Side-chain swaps in a minibinder for a PIG-L deacetylase family protein

The target is a PIG-L deacetylase family protein from Klebsiella pneumoniae.

Target sequence: MKKWLIISPHADDAELGCGGAMSRAVENDIEVHIAVVTIKGEWHVRNGIYVSSETRKKELTNAMLEAGATLHIINKINDNEDFDLCSSSKSRCVNAIDLLIENIKPDIIFIPVPSFHQEHKWVYECSIAATRTTKNADSPKSVIAYEYPPAGWGDSGS

Starting binder, the first parent sequence: QRLHVRMSLGMVLDFLVRAIENGVDSLEELREVFREVARRYGVSDSGLSDEQAEQFLRIVEEQQ

Modelled complex:
């Protein structure tokens, strides 16, 4: 159980409350990988401040570096693009995750439980498909489905 | 094998790390700790209470 791969639908999911636990895992000789499915820019509507996708990526990169985890980004969305994850190619996302599993050979993969939020359900479906299509020798020995914190539970609108 | 738990990512990672810190050194042992935690605590939207966290440590000790 030396290699962990975490599938995270969004950058915020990876940053919330997990950095300390990842850091402790790394201190215990666990190789920690996190794959963030989508990074995009964000409006902070109250202040009128736009945080670009590049700034979001930098913040996440710095946070994962401090924790000692290896970051993988599947979709980085340019600030001038409209993007709807649920309308994009599932097979492309499945192949990206399958490649990560083949390259990392994780002992445990952590995937998001489906929620009422369409993007979490979509990511769950891609992750399950990838774990099913991976060769037996490369298959993770355990798959753990985790729930998203209250902000991600179906009523957030994200 | 797949385990579904009603815990946030942070809580899942914290429990796994606590098990490792207490001497769990095999994937099968770790899965048995998680299976027992899921059995005892059931499904929850709010994660584990302080009491449940203390019971988790006792489960880890029993697996030693």

Every structure and outcome here reflects a computational view of the interface, not a laboratory measurement.

Trial 1. Would you expect Asp14Lys to loosen this binder's hold on the target?

Prediction: Yes, it loosens. Asp14, in the binder's first helix, forms a salt bridge with target Arg24, whereas lysine only grazes target Ala21. Reversing the charge near an arginine probably explains the loss. The swap is dropped.

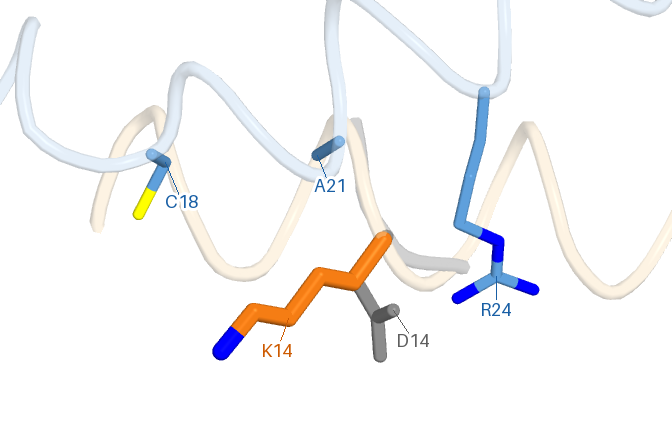
Asp14Lys near target Cys18, Ala21 and Arg24, with the old side chain gray, the new one orange and target residues blue. These views use one predicted model apiece and draw its polar contacts as dashes; the description keeps to bonds found in a majority of the models.

Trial 2. Does the Gln1Ser/Arg6His/Val17Thr variant lose predicted affinity for the target?

Prediction: Yes, affinity is lost. In the binder's opening loop, position 1 loses backbone hydrogen bonding to target Val143, and position 6 trades a salt bridge with target Glu147 for a hydrogen bond. In the first helix, position 17 leaves target Trp4 and Ala25 for Asn28. Blame cannot be assigned from this trial, and the parent sequence stays.

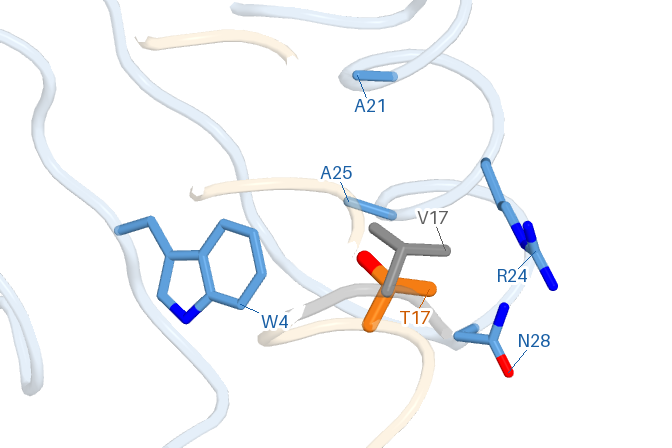
Val17Thr with target Trp4, Arg24, Ala25 and Asn28.

Trial 3. Could you help me understand how Leu9Gln/Arg18Ala/Ser26Asp affects recognition of the target?

Prediction: Recognition suffers greatly. The variant cannot be placed reliably, so its contacts are unknown. Binder Leu9 had nestled among target Ile6, Cys18, Phe110 and Tyr146, a greasy pocket where glutamine plausibly fits poorly, though the other swaps may contribute. None is kept.

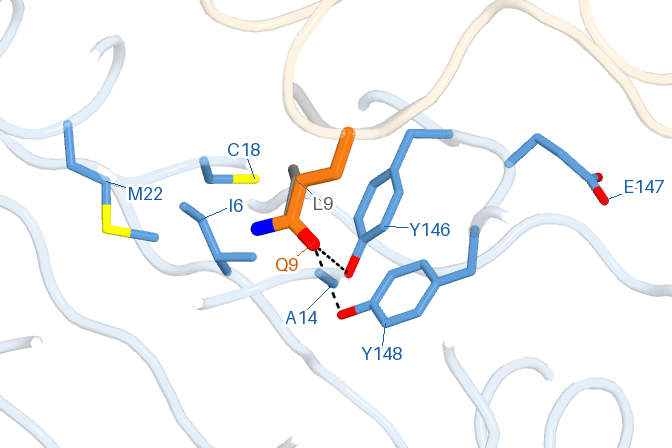
Leu9Gln with target Ile6, Cys18, Met22 and Tyr146.

Trial 4. Would you expect Glu21Arg to loosen the binder's hold?

Prediction: No, the hold is about unchanged. This first-helix position gives up its salt bridge to target Arg24, but arginine lies against target Asn28 and hydrogen bonds to it, perhaps compensating. The parent sequence keeps Glu21.

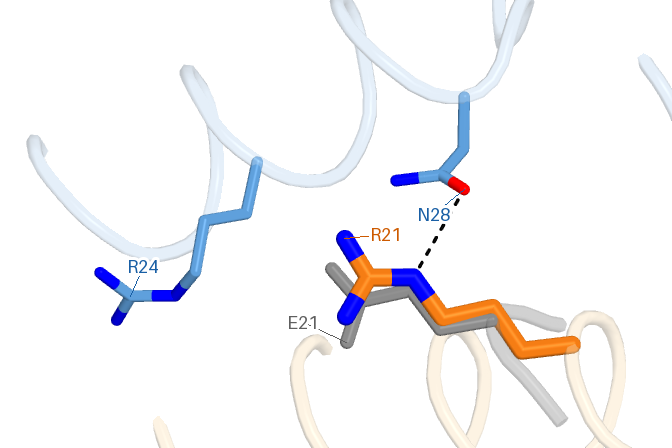
Glu21Arg beside target Arg24 and Asn28.

Trial 5. Does the Gln63Leu variant lose modelled affinity?

Prediction: No, it gains a great deal. Gln63, in the binder's third helix, has no stable partner, while leucine rests against target Lys2 and Ile108. Nearby, binder Ile59 now meets target Ser142. Docking the helix end onto this patch probably supplies an extra anchor. This variant becomes the parent sequence.

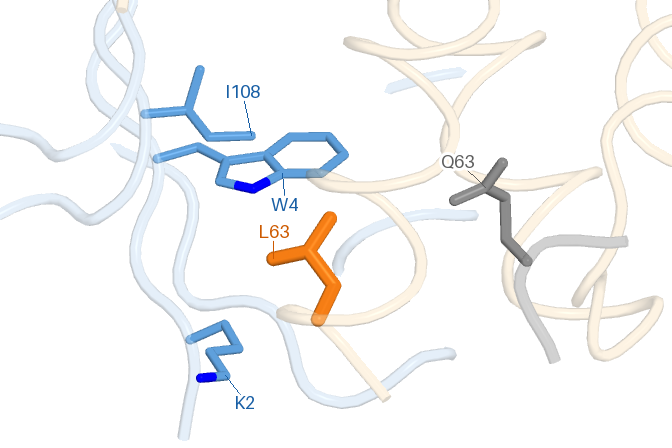
Gln63Leu near target Lys2, Trp4 and Ile108, with the old binder laid onto the new pose.

Trial 6. What does Met7Asp do to recognition of the target?

Prediction: Recognition suffers. Either residue at this loop position hydrogen bonds to target Glu147, backbone to backbone, so the contacts do not explain the decline. A negative charge near that glutamate may be unwelcome. The binder keeps Met7.

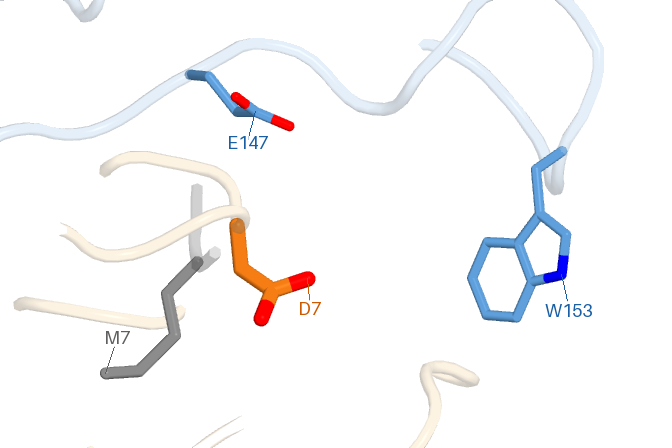
Met7Asp beside target Glu147 and Trp153.

Trial 7. Would you expect Arg6His alone to loosen the hold?

Prediction: No, it stays much the same. Histidine touches target Glu147 as arginine does and adds a hydrogen bond. This suggests that trial 2's loss involves its other swaps, although the parent sequence has since changed. The swap is not adopted.

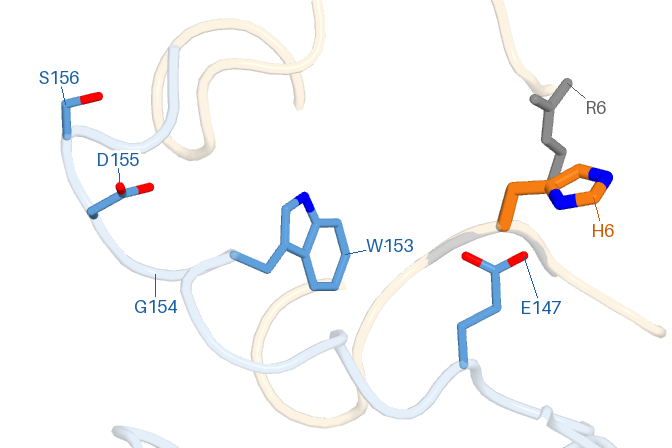
Arg6His with target Glu147, Trp153 and Asp155.

Trial 8. Does the Val43Gly variant lose computed affinity?

Prediction: No, affinity is preserved. Neither residue at this binder loop position makes lasting contact with the target, so removing the side chain seems to cost little. The parent sequence is unchanged.

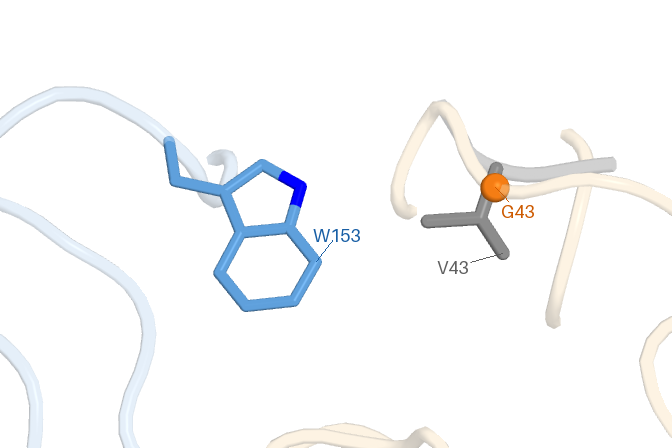
Val43Gly near target Trp153.

Trial 9. How does Leu3Phe/Val5Gly/Ser8Ile affect recognition?

Prediction: Recognition worsens. Binder Leu3 hydrogen bonds through its backbone to target Val143 and Ala145, whereas Phe3 merely leans on target Ile144. Binder Gly5 retains backbone pairing with target Ala145, and binder Ile8, like serine, touches target Pro149 and Trp153. The opening loop appears less well seated, but no single swap is isolated. All are discarded.

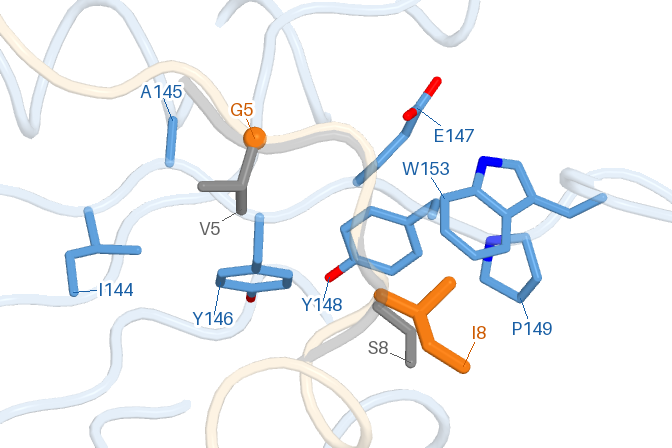
Ser8Ile and Val5Gly with target Ile144, Ala145, Pro149 and Trp153.

Trial 10. Would you expect Gln1Ser/Arg6His/Asn22Gln to loosen the hold?

Prediction: No, it is essentially unchanged. Binder Ser1 preserves backbone bonding to target Lys141 and Val143, binder His6 just brushes target Glu147, and position 22 stays off the interface. The first two swaps also appear in trial 2, which casts suspicion on Val17Thr there without proving it. The parent sequence stands.

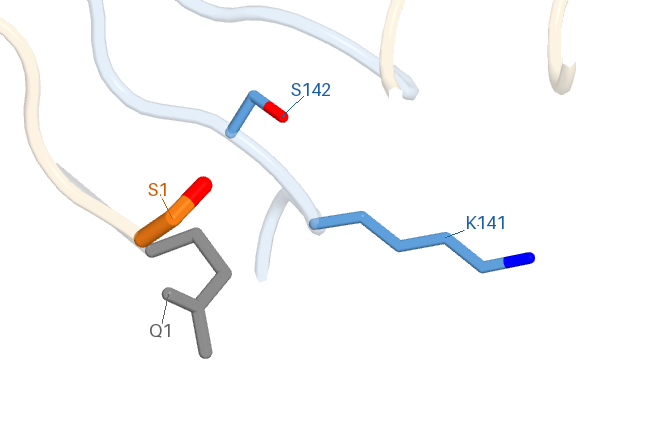
Gln1Ser beside target Lys141 and Ser142.

Trial 11. Does the Arg2Pro/Val43Arg/Glu62Asp variant lose predicted affinity?

Prediction: No, it gains affinity. Binder Arg43 reaches target Trp153, a contact valine lacks. Binder Pro2 still packs against target Ile128 and Val143, and binder Asp62 keeps a backbone hydrogen bond to target Lys2. Arginine often sits well on aromatic rings, and proline may stiffen the opening loop, but the credit cannot be divided. All three enter the parent sequence.

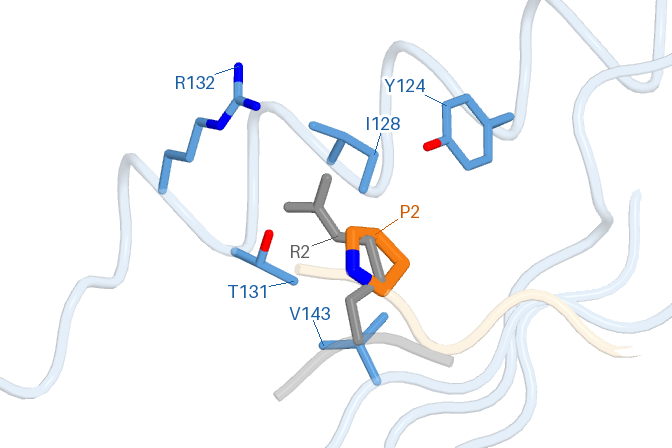
Arg2Pro with target Tyr124, Ile128 and Val143.

Trial 12. Can you explain the effect of Leu9Val/Leu13Lys/Asp62Asn on recognition?

Prediction: Recognition suffers severely. The shorter Val9 of the binder loses target Cys18, binder Lys13 loses target Ala21 and Phe110, and position 62 lets go of target Lys2. Thinner packing and a charge in a nonpolar site are likely causes, though not separated here. The set is rejected.

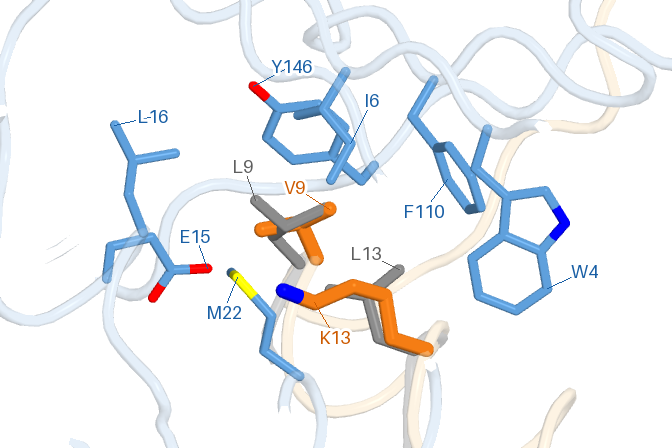
Leu13Lys and Leu9Val among target Trp4, Ile6, Phe110 and Tyr146.

Trial 13. Would you expect Arg18Tyr to loosen the hold?

Prediction: No, the hold is similar. Binder Arg18, in the first helix, lies against target Arg24 despite their like charges, while tyrosine finds no steady partner. Any relief from repulsion may be offset as binder Glu21 loses its salt bridge to that arginine. The swap is set aside.

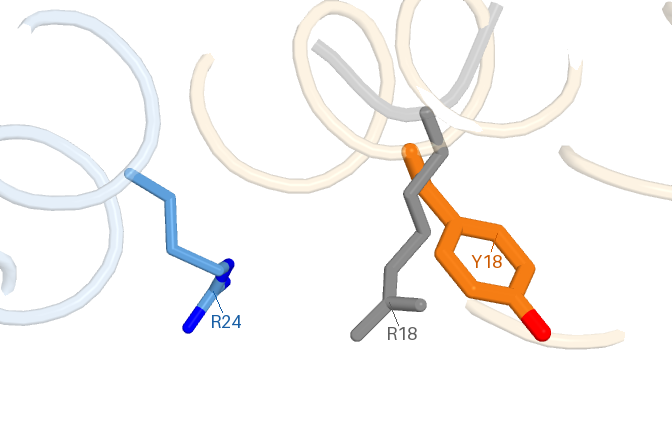
Arg18Tyr near target Arg24.

Trial 14. Does the Leu9Trp variant lose modelled affinity?

Prediction: Yes, affinity falls. Tryptophan keeps target Ile6 and Tyr146 but exchanges Cys18 and Phe110 for Met22 and Ile34, while binder Leu13 loses target Ala21. The bulky ring probably fits this pocket less neatly, so the parent sequence retains leucine.

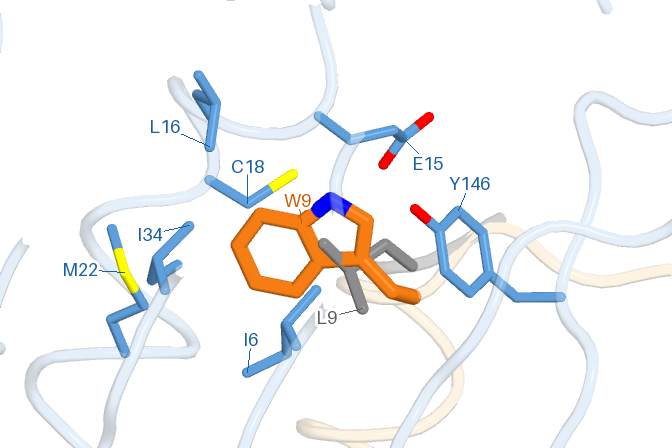
Leu9Trp among target Ile6, Cys18, Met22, Ile34 and Tyr146.

Trial 15. What effect does Leu63Glu have on recognition?

Prediction: Recognition looks essentially the same. Glutamate still lies against target Lys2 and Ile108 and replaces packing on target Trp4 with a hydrogen bond, though it approaches the target's like-charged Asp107. Occupying this patch seems to matter more than being hydrophobic; why the similarly shaped glutamine does not settle there is unclear. Binder Leu63 stays.

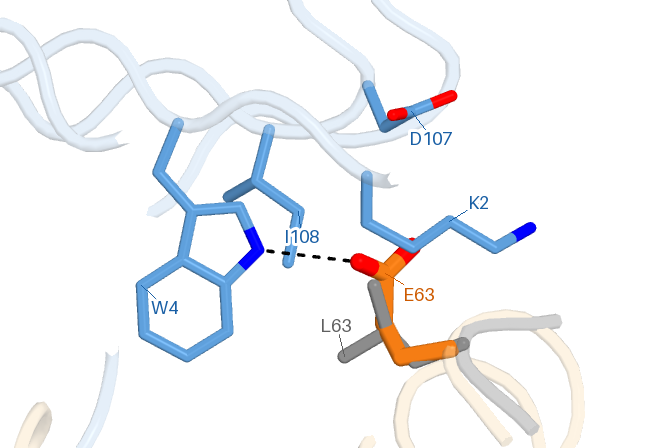
Leu63Glu with target Lys2, Trp4, Asp107 and Ile108.

Trial 16. Would you expect Tyr41Trp to loosen the hold?

Prediction: No, it hardly changes. This second-helix position shifts from target Gly157 to Asp155 and Ser156, apparently an even trade along the same loop. The binder keeps tyrosine.

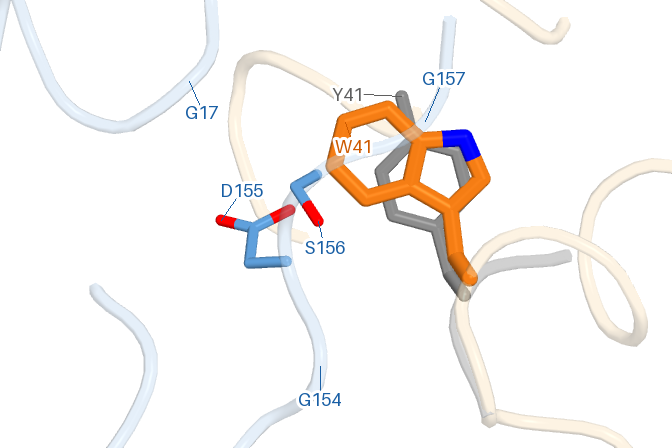
Tyr41Trp near target Asp155, Ser156 and Gly157.

Trial 17. Does the Asp62Glu variant lose computed affinity?

Prediction: No, affinity is preserved. This third-helix position makes a backbone hydrogen bond to target Lys2 with either side chain. The reversal suggests that trial 11's gain comes from Arg2Pro, Val43Arg or both. The parent sequence keeps Asp62.

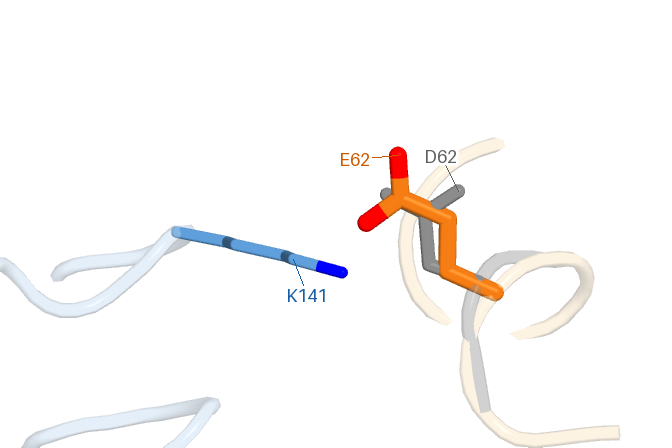
Asp62Glu near target Lys141.

The best design comes from trial 11 and carries Arg2Pro/Val43Arg/Glu62Asp/Gln63Leu. It is predicted to bind far better than the starting binder, with a confidently modelled interface.

Final sequence: QPLHVRMSLGMVLDFLVRAIENGVDSLEELREVFREVARRYGRSDSGLSDEQAEQFLRIVEDLQ

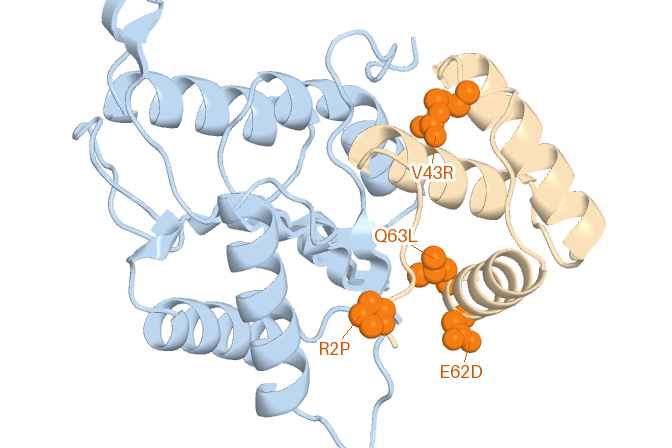
The whole final complex, target pale blue and binder pale orange, with side chains that differ from the start as orange spheres.

The predictions favor a binder whose Leu3, Val5 and Met7 pair their backbones with target Val143, Ala145 and Glu147. Its first helix offers medium-sized hydrophobic side chains, Leu9, Val12, Leu13, Leu16 and Val17, to the surface around target Trp4, Ile6, Phe110 and Tyr146, with an acid at position 14 facing target Arg24. They also favor leucine or glutamate at binder position 63, against target Lys2 and Ile108, and the combination of binder Pro2 and Arg43, the latter reaching target Trp153.

Binder positions 6, 18, 21, 41 and 62 tolerate the single swaps tried. The predictions argue against lysine at 14, aspartate at 7 and tryptophan at 9. Less directly, through combined swaps, they disfavor polar or charged residues at 9, 13 and 17 and changes that disturb the opening loop's backbone pairing.